User: An arginine on a loop of the target, a HalOD1 output domain-containing protein from an unclassified Haladaptatus, sits between acidic side chains of an antibody Fv. How do substitutions in that antibody affect the interface?

The target is: MCANRASAVALEALVQYDDLDLDEMGLRLYDLVDPEALDSLFCHQEESAPSVEFEVCDATVHVWQSDGEIRARVNDEHD

The starting Fv is: VH: QVQLQQSRAELARPGASVKMSCKASGYTFTNHNMQWVKQRPGQALEWIGYIAPKDGFTKNNQKFKDKATLTADKSSSTAYMQLSSLTSDDSAVYYCARDGLLSSYWGQGTTLTVSS VL: DIVLTQSPAILSVTPGDSVSLSCRASQSISFFVHWYQQRSHESPRLLITYAKYRASGIPSRFSGNGSGTDFTLNINSVETEDFGMYFCQQAYTPPETFGGGTKLEIK

Predicted complex (target, then binder):
């Protein structure tokens, strides 16, 4: 079955993003996006490639599926 | 250095209420949720919930919805937990904890004893 | 509620031994597991966050792995200050829950 990959990919992207002080943010992922819902959305085999965005402080996390792989990116919206 | 200083041990009778405190220092109080955890001897830790001091939002374990009320005072950098309608099952050590994504700091605990 | 089952309940070892502590979840929780150490009469101390990331100031002899339902805390070459209780916690979905703990004790 699906291994909760979308939530894991999103968290990995956040942990690796240098411009956010995540230790100072005091956040649980479930306060930003429902990880069960996120993982369920990306588990649907018969659907279009899903795409989700959610905000963390001044940044946006984008989670999407491309070629069967779940990807995430953190974008700083200060531009 | 992050510090969470909890209020002193409490002794209470059944049916009473107590309000314990957790004073934060060494960080920006409104940037972090404050968690509350119960620990009875010989039992698993129990998550009570958290408060977001920035706006007072709380997320509570349904098990504690009628037992524990979480509040925060931004001006004193202090989180509070009130326990109501006390019974002997409420006897435990209660911890406050500040979570970041990669860190967690815990207070020293407040022991509550409920006895006749 | 998601149940976390830790095993073994007690682990008796000699300093210098390497050990693994297990935490199993009743449903998949991705890697949203945290590991804590609690020495006698002390507050819990975060060791590992999100299954594999070592918390600040934690010695490299501590490591974690796993995803889904099966998680492991590893302690390479146990030192005398490592004896105490170890808890896992899930923070995948509320209510957050803790395992019952593994006591690491001197043989």
């Amino acid at each position: 079955m699906c291994a909760n990959r979308a939530s894991a990919v999103a968290l990995e992207a956040l942990v690796q993003y240098d411009d956010l002080d995540l230790d100072e943010m005091g956040l649980r992922l479930y306060d930003l996006v429902d990880p069960e819902a996120l993982d369920s959305l990306f588990c649907h085999q018969e659907e279009s490639a899903p795409s989700v965005e959610f905000e963390v402080c001044d940044a946006t996390v984008h989670v999407w599926q491309s070629d069967g792989e779940i990807r995430a990116r953190v974008n700083d919206e200060h531009d | 250095q992050v510090q969470l200083q909890q209020s002193r041990a409490e002794l209470a009778r059944p049916g009473a209420s107590v309000k314990m405190s957790c004073k934060a220092s060494g960080y920006t109080f409104t940037n972090h949720n404050m968690q509350w955890v119960k620990q009875r001897p010989g039992q698993a830790l129990e998550w009570i919930g958290y408060i977001a001091p920035k706006d007072g939002f709380t997320k509570n374990n349904q098990k504690f919805k009628d037992k524990a009320t979480l509040t925060a005072d931004k001006s004193s950098s202090t989180a509070y937990m009130q326990l109501s309608s006390l019974t002997s099952d409420d006897s435990a050590v209660y911890y406050c904890a500040r979570d970041g994504l990669l860190s967690s700091y815990w207070g020293q605990g407040t022991t509550l004893t409920v006895s006749s | 509620d998601i149940v976390l089952t830790q095993s073994p309940a007690i682990l008796s070892v000699t300093p210098g031994d390497s050990v693994s502590l297990s935490c199993r979840a009743s449903q998949s929780i991705s890697f949203f597991v945290h590991w804590y150490q609690q020495r006698s009469h002390e507050s819990p101390r975060l060791l590992i966050t999100y299954a594999k990331y070592r918390a600040s100031g934690i010695p490299s002899r501590f490591s974690g792995n796993g995803s889904g339902t099966d998680f492991t805390l590893n302690i390479n070459s146990v030192e005398t200050e490592d004896f105490g209780m170890y808890f896992c916690q899930q923070a995948y979905t509320p209510p957050e829950t803790f395992g019952g703990g593994t006591k690491l004790e001197i043989k």

Model: The structures and outcomes here are all computed predictions, with nothing measured. Numbering runs sequentially along each chain. Antibody residues carry VH or VL, and all others, including that arginine, Arg28, belong to the target.

User: VL Ala91, in CDR-L3, rests against Arg28. What does VL A91V do?

Model: The modelled interface improves, and this mutant becomes the current lead. Valine keeps the contact, and its extra methyl groups probably fit more snugly against the arginine.

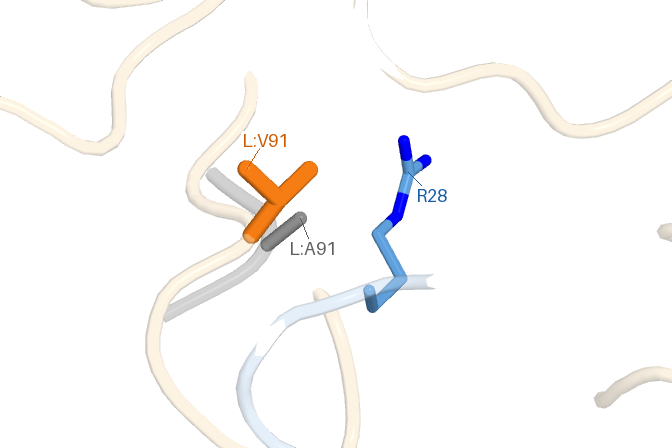
VL A91V beside Arg28, with the old side chain gray, the new one orange and target residues blue. Only one of the repeated predictions is pictured each time, with dashes for its possible hydrogen bonds; a bond that most other predictions lack is treated as absent in the text.

User: VL Ser28, in CDR-L1, hydrogen-bonds to Asn4. What about VL S28G?

Model: It ranks about level, so serine stays. Glycine only grazes Asn4, suggesting that the hydrogen bond contributes little.

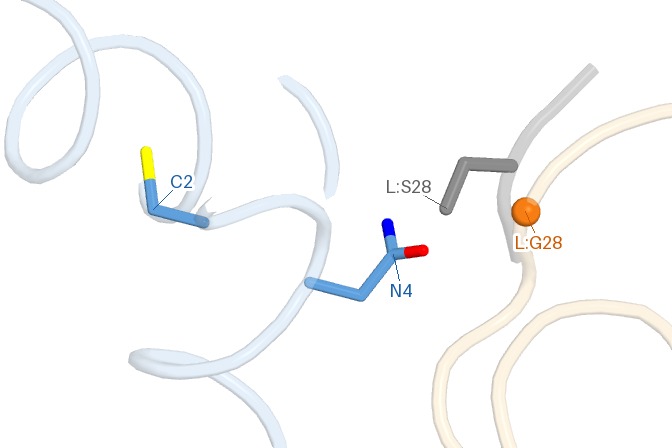
VL S28G with the target's Cys2 and Asn4.

User: VH His32, in CDR-H1, bonds to the backbone of Asp23 and Glu24 and touches Glu24 and Gly26. VL Pro94, in CDR-L3, lies against Tyr30. How does VH H32F + VL P94L fare?

Model: It outperforms the current lead in silico and replaces it. The phenylalanine covers Glu24, Met25 and Gly26, the leucine keeps Tyr30, and VH Leu101 gains a backbone bond with Leu27. Nonpolar cover may suit this stretch better than histidine's hydrogen bonds, though either substitution could be responsible.

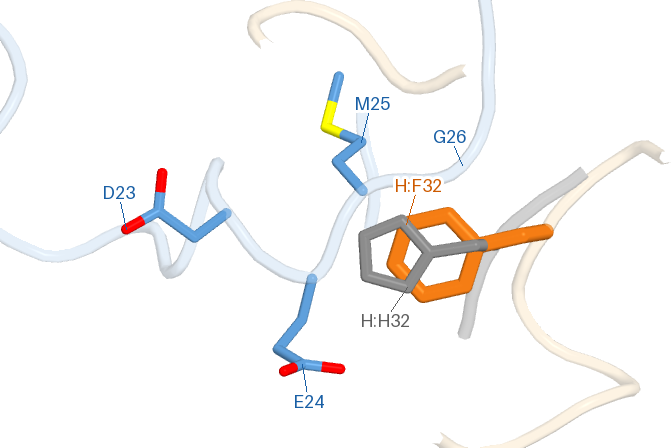
VH H32F with the target's Asp23, Glu24, Met25 and Gly26.

User: VH Arg98, at the base of CDR-H3, only brushes Asp23. And VH R98Y?

Model: That mutant ranks far lower. Tyrosine makes no lasting target contact, and backbone bonds from nearby VH residues to Met25, Gly26 and Arg28 disappear. The arginine may support the shape of CDR-H3, or supply useful charge near an acidic patch.

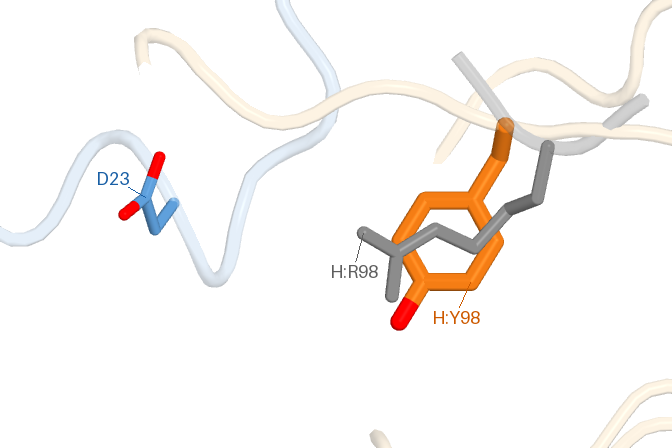
VH R98Y with the target's Asp23.

User: VL Glu96, in CDR-L3, forms a salt bridge with Arg28, and both hydrogen-bonds to and leans on Tyr30. What happens with VL E96Y?

Model: By the model it is far less likely to bind, and no reliable pose emerges. Tyrosine removes the negative charge facing Arg28 and adds bulk, either of which could disrupt the site.

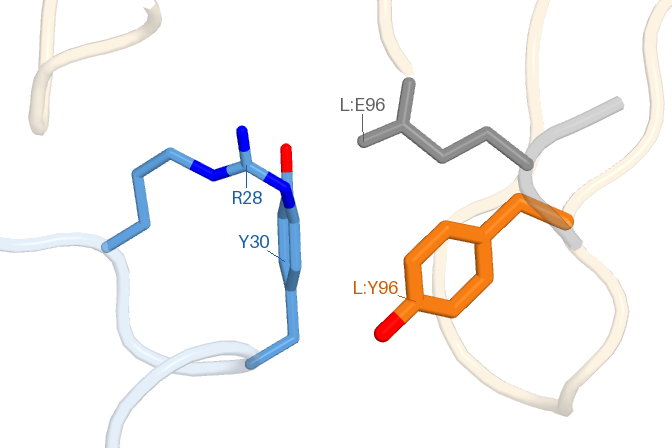
VL E96Y with the target's Arg28 and Tyr30.

User: VH Gly100, in CDR-H3, bonds to Arg28 through its backbone. What does VH G100S bring?

Model: It ranks higher and is carried forward. Serine touches Asp23 and hydrogen-bonds to its backbone, while VH Leu101 trades Leu11 for Leu27 and Arg28. A small hydroxyl side chain seems well suited to anchoring CDR-H3 here.

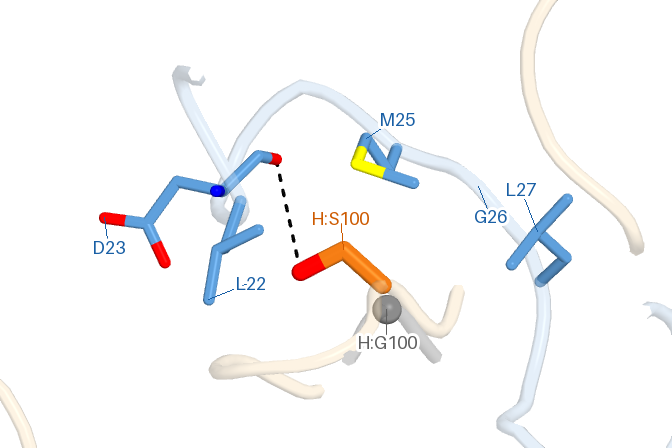
VH G100S with the target's Leu22, Asp23, Met25, Gly26 and Leu27.

User: VL Tyr92, in CDR-L3, bonds to Asn4 and Asp39 and lies on Pro35 and Glu36, while VL Leu94 touches Tyr30. What of VL Y92H + VL L94G?

Model: The pair underperforms badly in silico, leaving the antibody without a dependable placement. Histidine may be too short to reach tyrosine's partners, and glycine offers Tyr30 no side chain, but these effects cannot be separated.

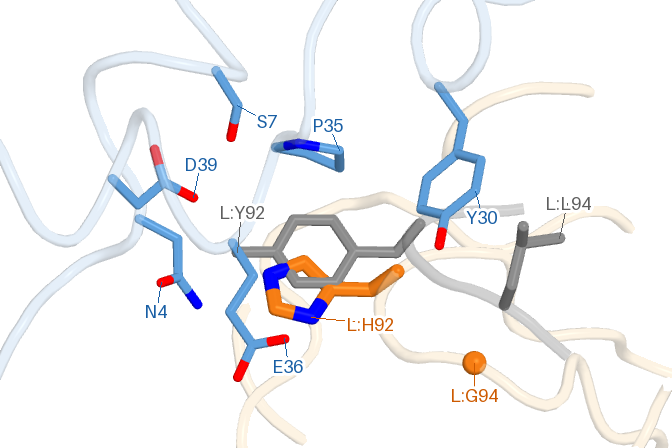
VL Y92H + VL L94G with the target's Asn4, Ser7, Tyr30, Pro35, Glu36 and Asp39.

User: VH Ser100 now touches Asp23 and bonds to its backbone. How about VH S100D?

Model: The modelled interface deteriorates sharply, and the pose becomes uncertain. Aspartate cannot donate serine's hydrogen bond, and its charge is probably repelled by Asp23 and Glu24.

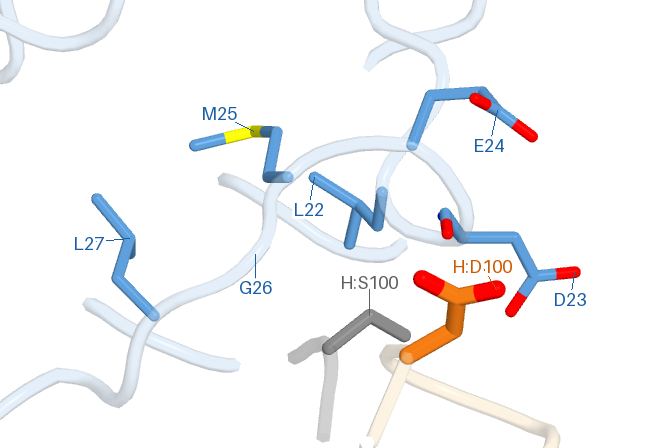
VH S100D, laid onto the earlier design's pose, with the target's Leu22 through Leu27.

User: VL Tyr50, in CDR-L2, sits against Leu11 on a target helix. What does VL Y50I do?

Model: It ranks much lower. Isoleucine still touches Leu11, so the contacts do not readily explain the drop. Tyrosine's broad ring may fill this space in a way that a branched side chain cannot.

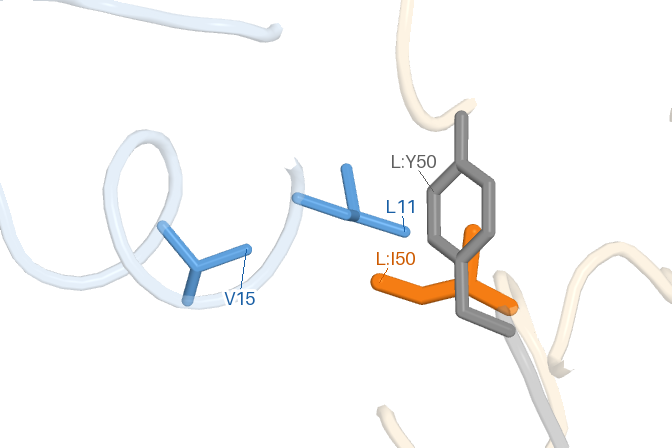
VL Y50I with the target's Leu11 and Val15.

User: VL Phe32, in CDR-L1, nestles among Ser7, Leu11 and Leu29. And VL F32W?

Model: Predicted binding becomes far less likely, with no trustworthy pose. The larger indole ring probably overfills the space between those residues.

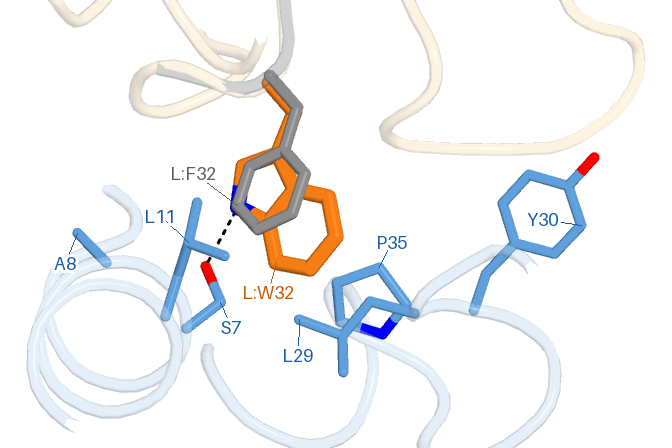
VL F32W with the target's Ser7, Ala8, Leu11, Leu29, Tyr30 and Pro35.

User: Its neighbour VL Phe31 touches Ala8, Leu11 and Glu12. How does VL F31L compare?

Model: The ranking is essentially unchanged, and the current lead stands. Leucine keeps Ala8 and Glu12 but loses Leu11, while VL Ser30 gains a bond to the Ala8 backbone. An aromatic ring appears dispensable here.

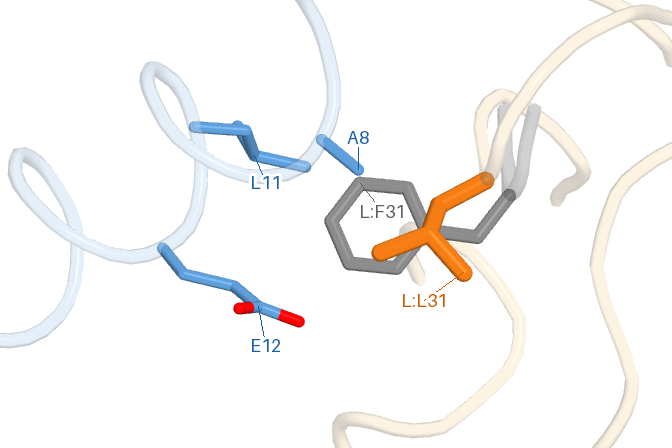
VL F31L with the target's Ala8, Leu11 and Glu12.

User: VL Ser28 bonds to Asn4, and VL Glu96 engages Arg28 and Tyr30. What about VL S28T + VL E96I?

Model: This mutant falls far below the current lead in silico and has no convincing pose. Losing the salt bridge is the likelier cause, since VL E96Y behaves similarly and VL S28G is neutral, but the threonine is not tested alone.

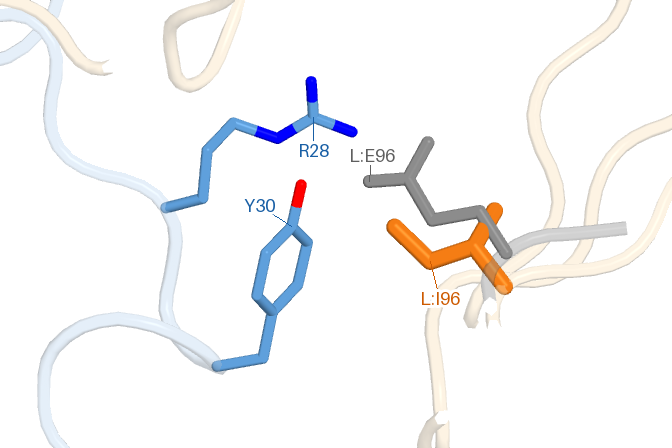
VL E96I with the target's Arg28 and Tyr30.

User: VH Tyr50, in CDR-H2, bonds to Asp31. In CDR-L2, VL Tyr50 touches Leu11 and VL Tyr53 touches Val15. What comes of VH Y50D + VL Y50H + VL Y53F?

Model: The modelled interface deteriorates greatly. The aspartate scarcely reaches Tyr30, the histidine keeps Leu11, and the phenylalanine has no stable contact. VH Lys59 gains a salt bridge with Asp31, which evidently does not compensate. Placing an acid near Asp31 may hurt, as may replacing VL Tyr50, but no single cause is isolated.

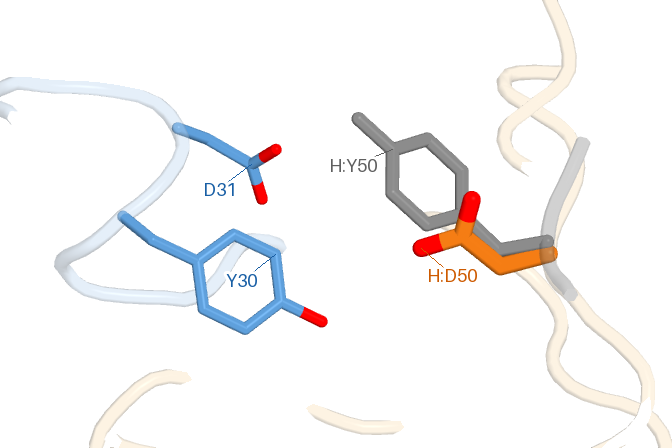
VH Y50D with the target's Tyr30 and Asp31.

User: VH Asn31, in CDR-H1, just grazes Gly26. What does VH N31E do?

Model: It makes no real difference in silico and is not kept. Glutamate stays equally distant, so the position is probably too peripheral for its charge to matter much.

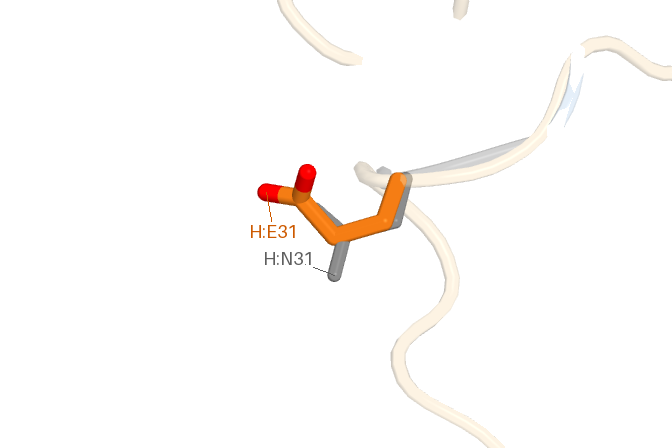
VH N31E, with no target residue close enough to be drawn.

User: VL Phe31 touches Ala8, Leu11 and Glu12, VL Phe32 meets Ser7, Leu11 and Leu29, and VL Leu94 lies on Tyr30. How does VL F31I + VL F32L + VL L94P fare?

Model: By the model it is more likely to bind, and it becomes the current lead. Isoleucine holds Ala8 and Leu11, leucine touches only Leu29, and the restored proline keeps Tyr30. VH Leu101 gains a backbone bond with Leu22, and VH Leu102 reaches Asp23. Slimmer CDR-L1 side chains may let CDR-H3 settle closer, though the gain belongs to the set as a whole.

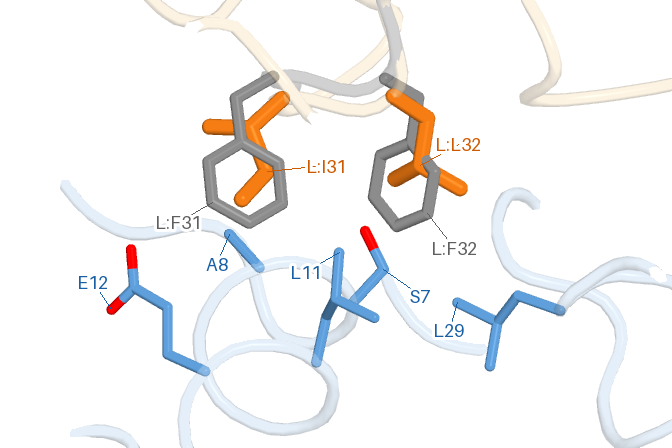
VL F31I + VL F32L with the target's Ser7, Ala8, Leu11, Glu12 and Leu29.

User: VH Ser100 bonds to both the side chain and backbone of Asp23, and VL Leu32 touches Leu29. What about VH S100A + VL L32F?

Model: It ranks lower. Phenylalanine regains Ser7 and Leu11, but alanine gives up Asp23 for a backbone bond to Arg28, and VH Leu101 loses its bond with Leu22. The missing hydroxyl is a plausible cause, although the returning ring may contribute.

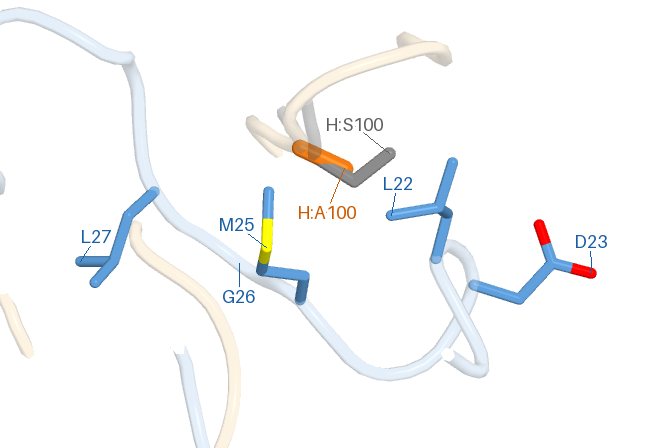
VH S100A with the target's Leu22, Asp23, Met25, Gly26 and Leu27.

User: VH Phe32 lies over Glu24 and Gly26. And VH F32Q?

Model: The mutant underperforms in silico. Glutamine bonds to the backbone of Asp23, Glu24 and Gly26, but VH Ser100 loses its bond to the Asp23 backbone and VH Leu101 its bond with Leu22. A polar side chain here may compete with CDR-H3, so new hydrogen bonds need not be a net gain.

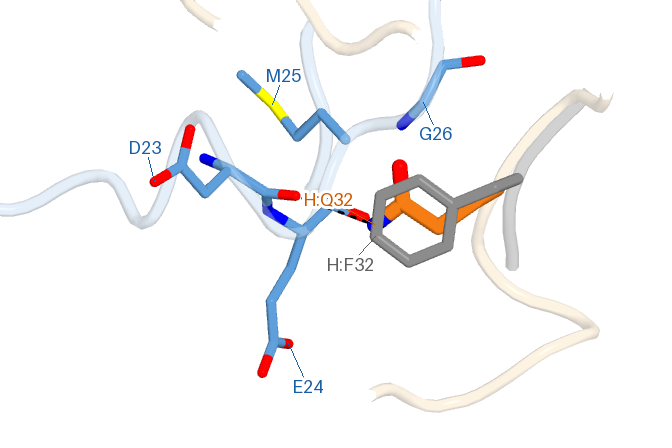
VH F32Q with the target's Asp23, Glu24, Met25 and Gly26.

User: VH Ser103, in CDR-H3, bonds to Asp23. VL Tyr92 covers Pro35, Glu36 and Asp39 and bonds to Asp39. What does VH S103P + VL Y92D do?

Model: It ranks far lower, and its placement is unreliable. Proline removes a hydrogen-bond donor and may distort CDR-H3, while aspartate puts negative charge beside Glu36 and Asp39. Either could account for the result.

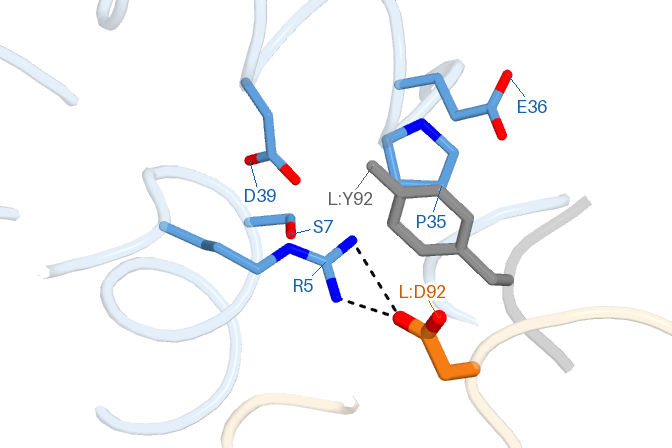
VL Y92D with the target's Arg5, Ser7, Pro35, Glu36 and Asp39.

User: Which design ranks highest overall?

Model: The one carrying VH H32F + VH G100S + VL F31I + VL F32L + VL A91V, with VL Pro94 back as it began. It far outperforms the start in silico, and its interface is confidently predicted.

Its sequence is: VH: QVQLQQSRAELARPGASVKMSCKASGYTFTNFNMQWVKQRPGQALEWIGYIAPKDGFTKNNQKFKDKATLTADKSSSTAYMQLSSLTSDDSAVYYCARDSLLSSYWGQGTTLTVSS VL: DIVLTQSPAILSVTPGDSVSLSCRASQSISILVHWYQQRSHESPRLLITYAKYRASGIPSRFSGNGSGTDFTLNINSVETEDFGMYFCQQVYTPPETFGGGTKLEIK

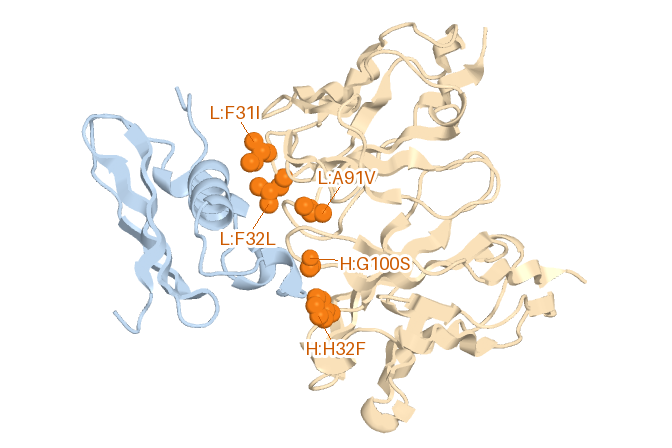
The final complex, with the target pale blue, the binder pale orange and side chains that differ from the start as orange spheres.

User: So what does this target want from a binder?

Model: Around Arg28, the predictions favor acidic partners at VH Asp99 and VL Glu96, with valine at VL 91 for packing. From Leu22 to Leu27, they favor a small hydrogen-bond donor at VH 100, a nonpolar ring at VH 32, and VH Leu101 lying along the target backbone, apparently supported by VH Arg98.

Near Ala8, Leu11 and Leu29, they favor tyrosine at VL 50 and medium-sized aliphatic side chains at VL 31 and VL 32. Tyrosines at VL 92 and VH 50, facing Asp39 and Asp31, also look worth keeping, though they change only alongside other substitutions.

The predictions argue against removing the charge at VL 96, putting tryptophan at VL 32, adding acids beside the target's own, especially Asp23, and introducing polar groups that displace the hydrogen bonds of CDR-H3.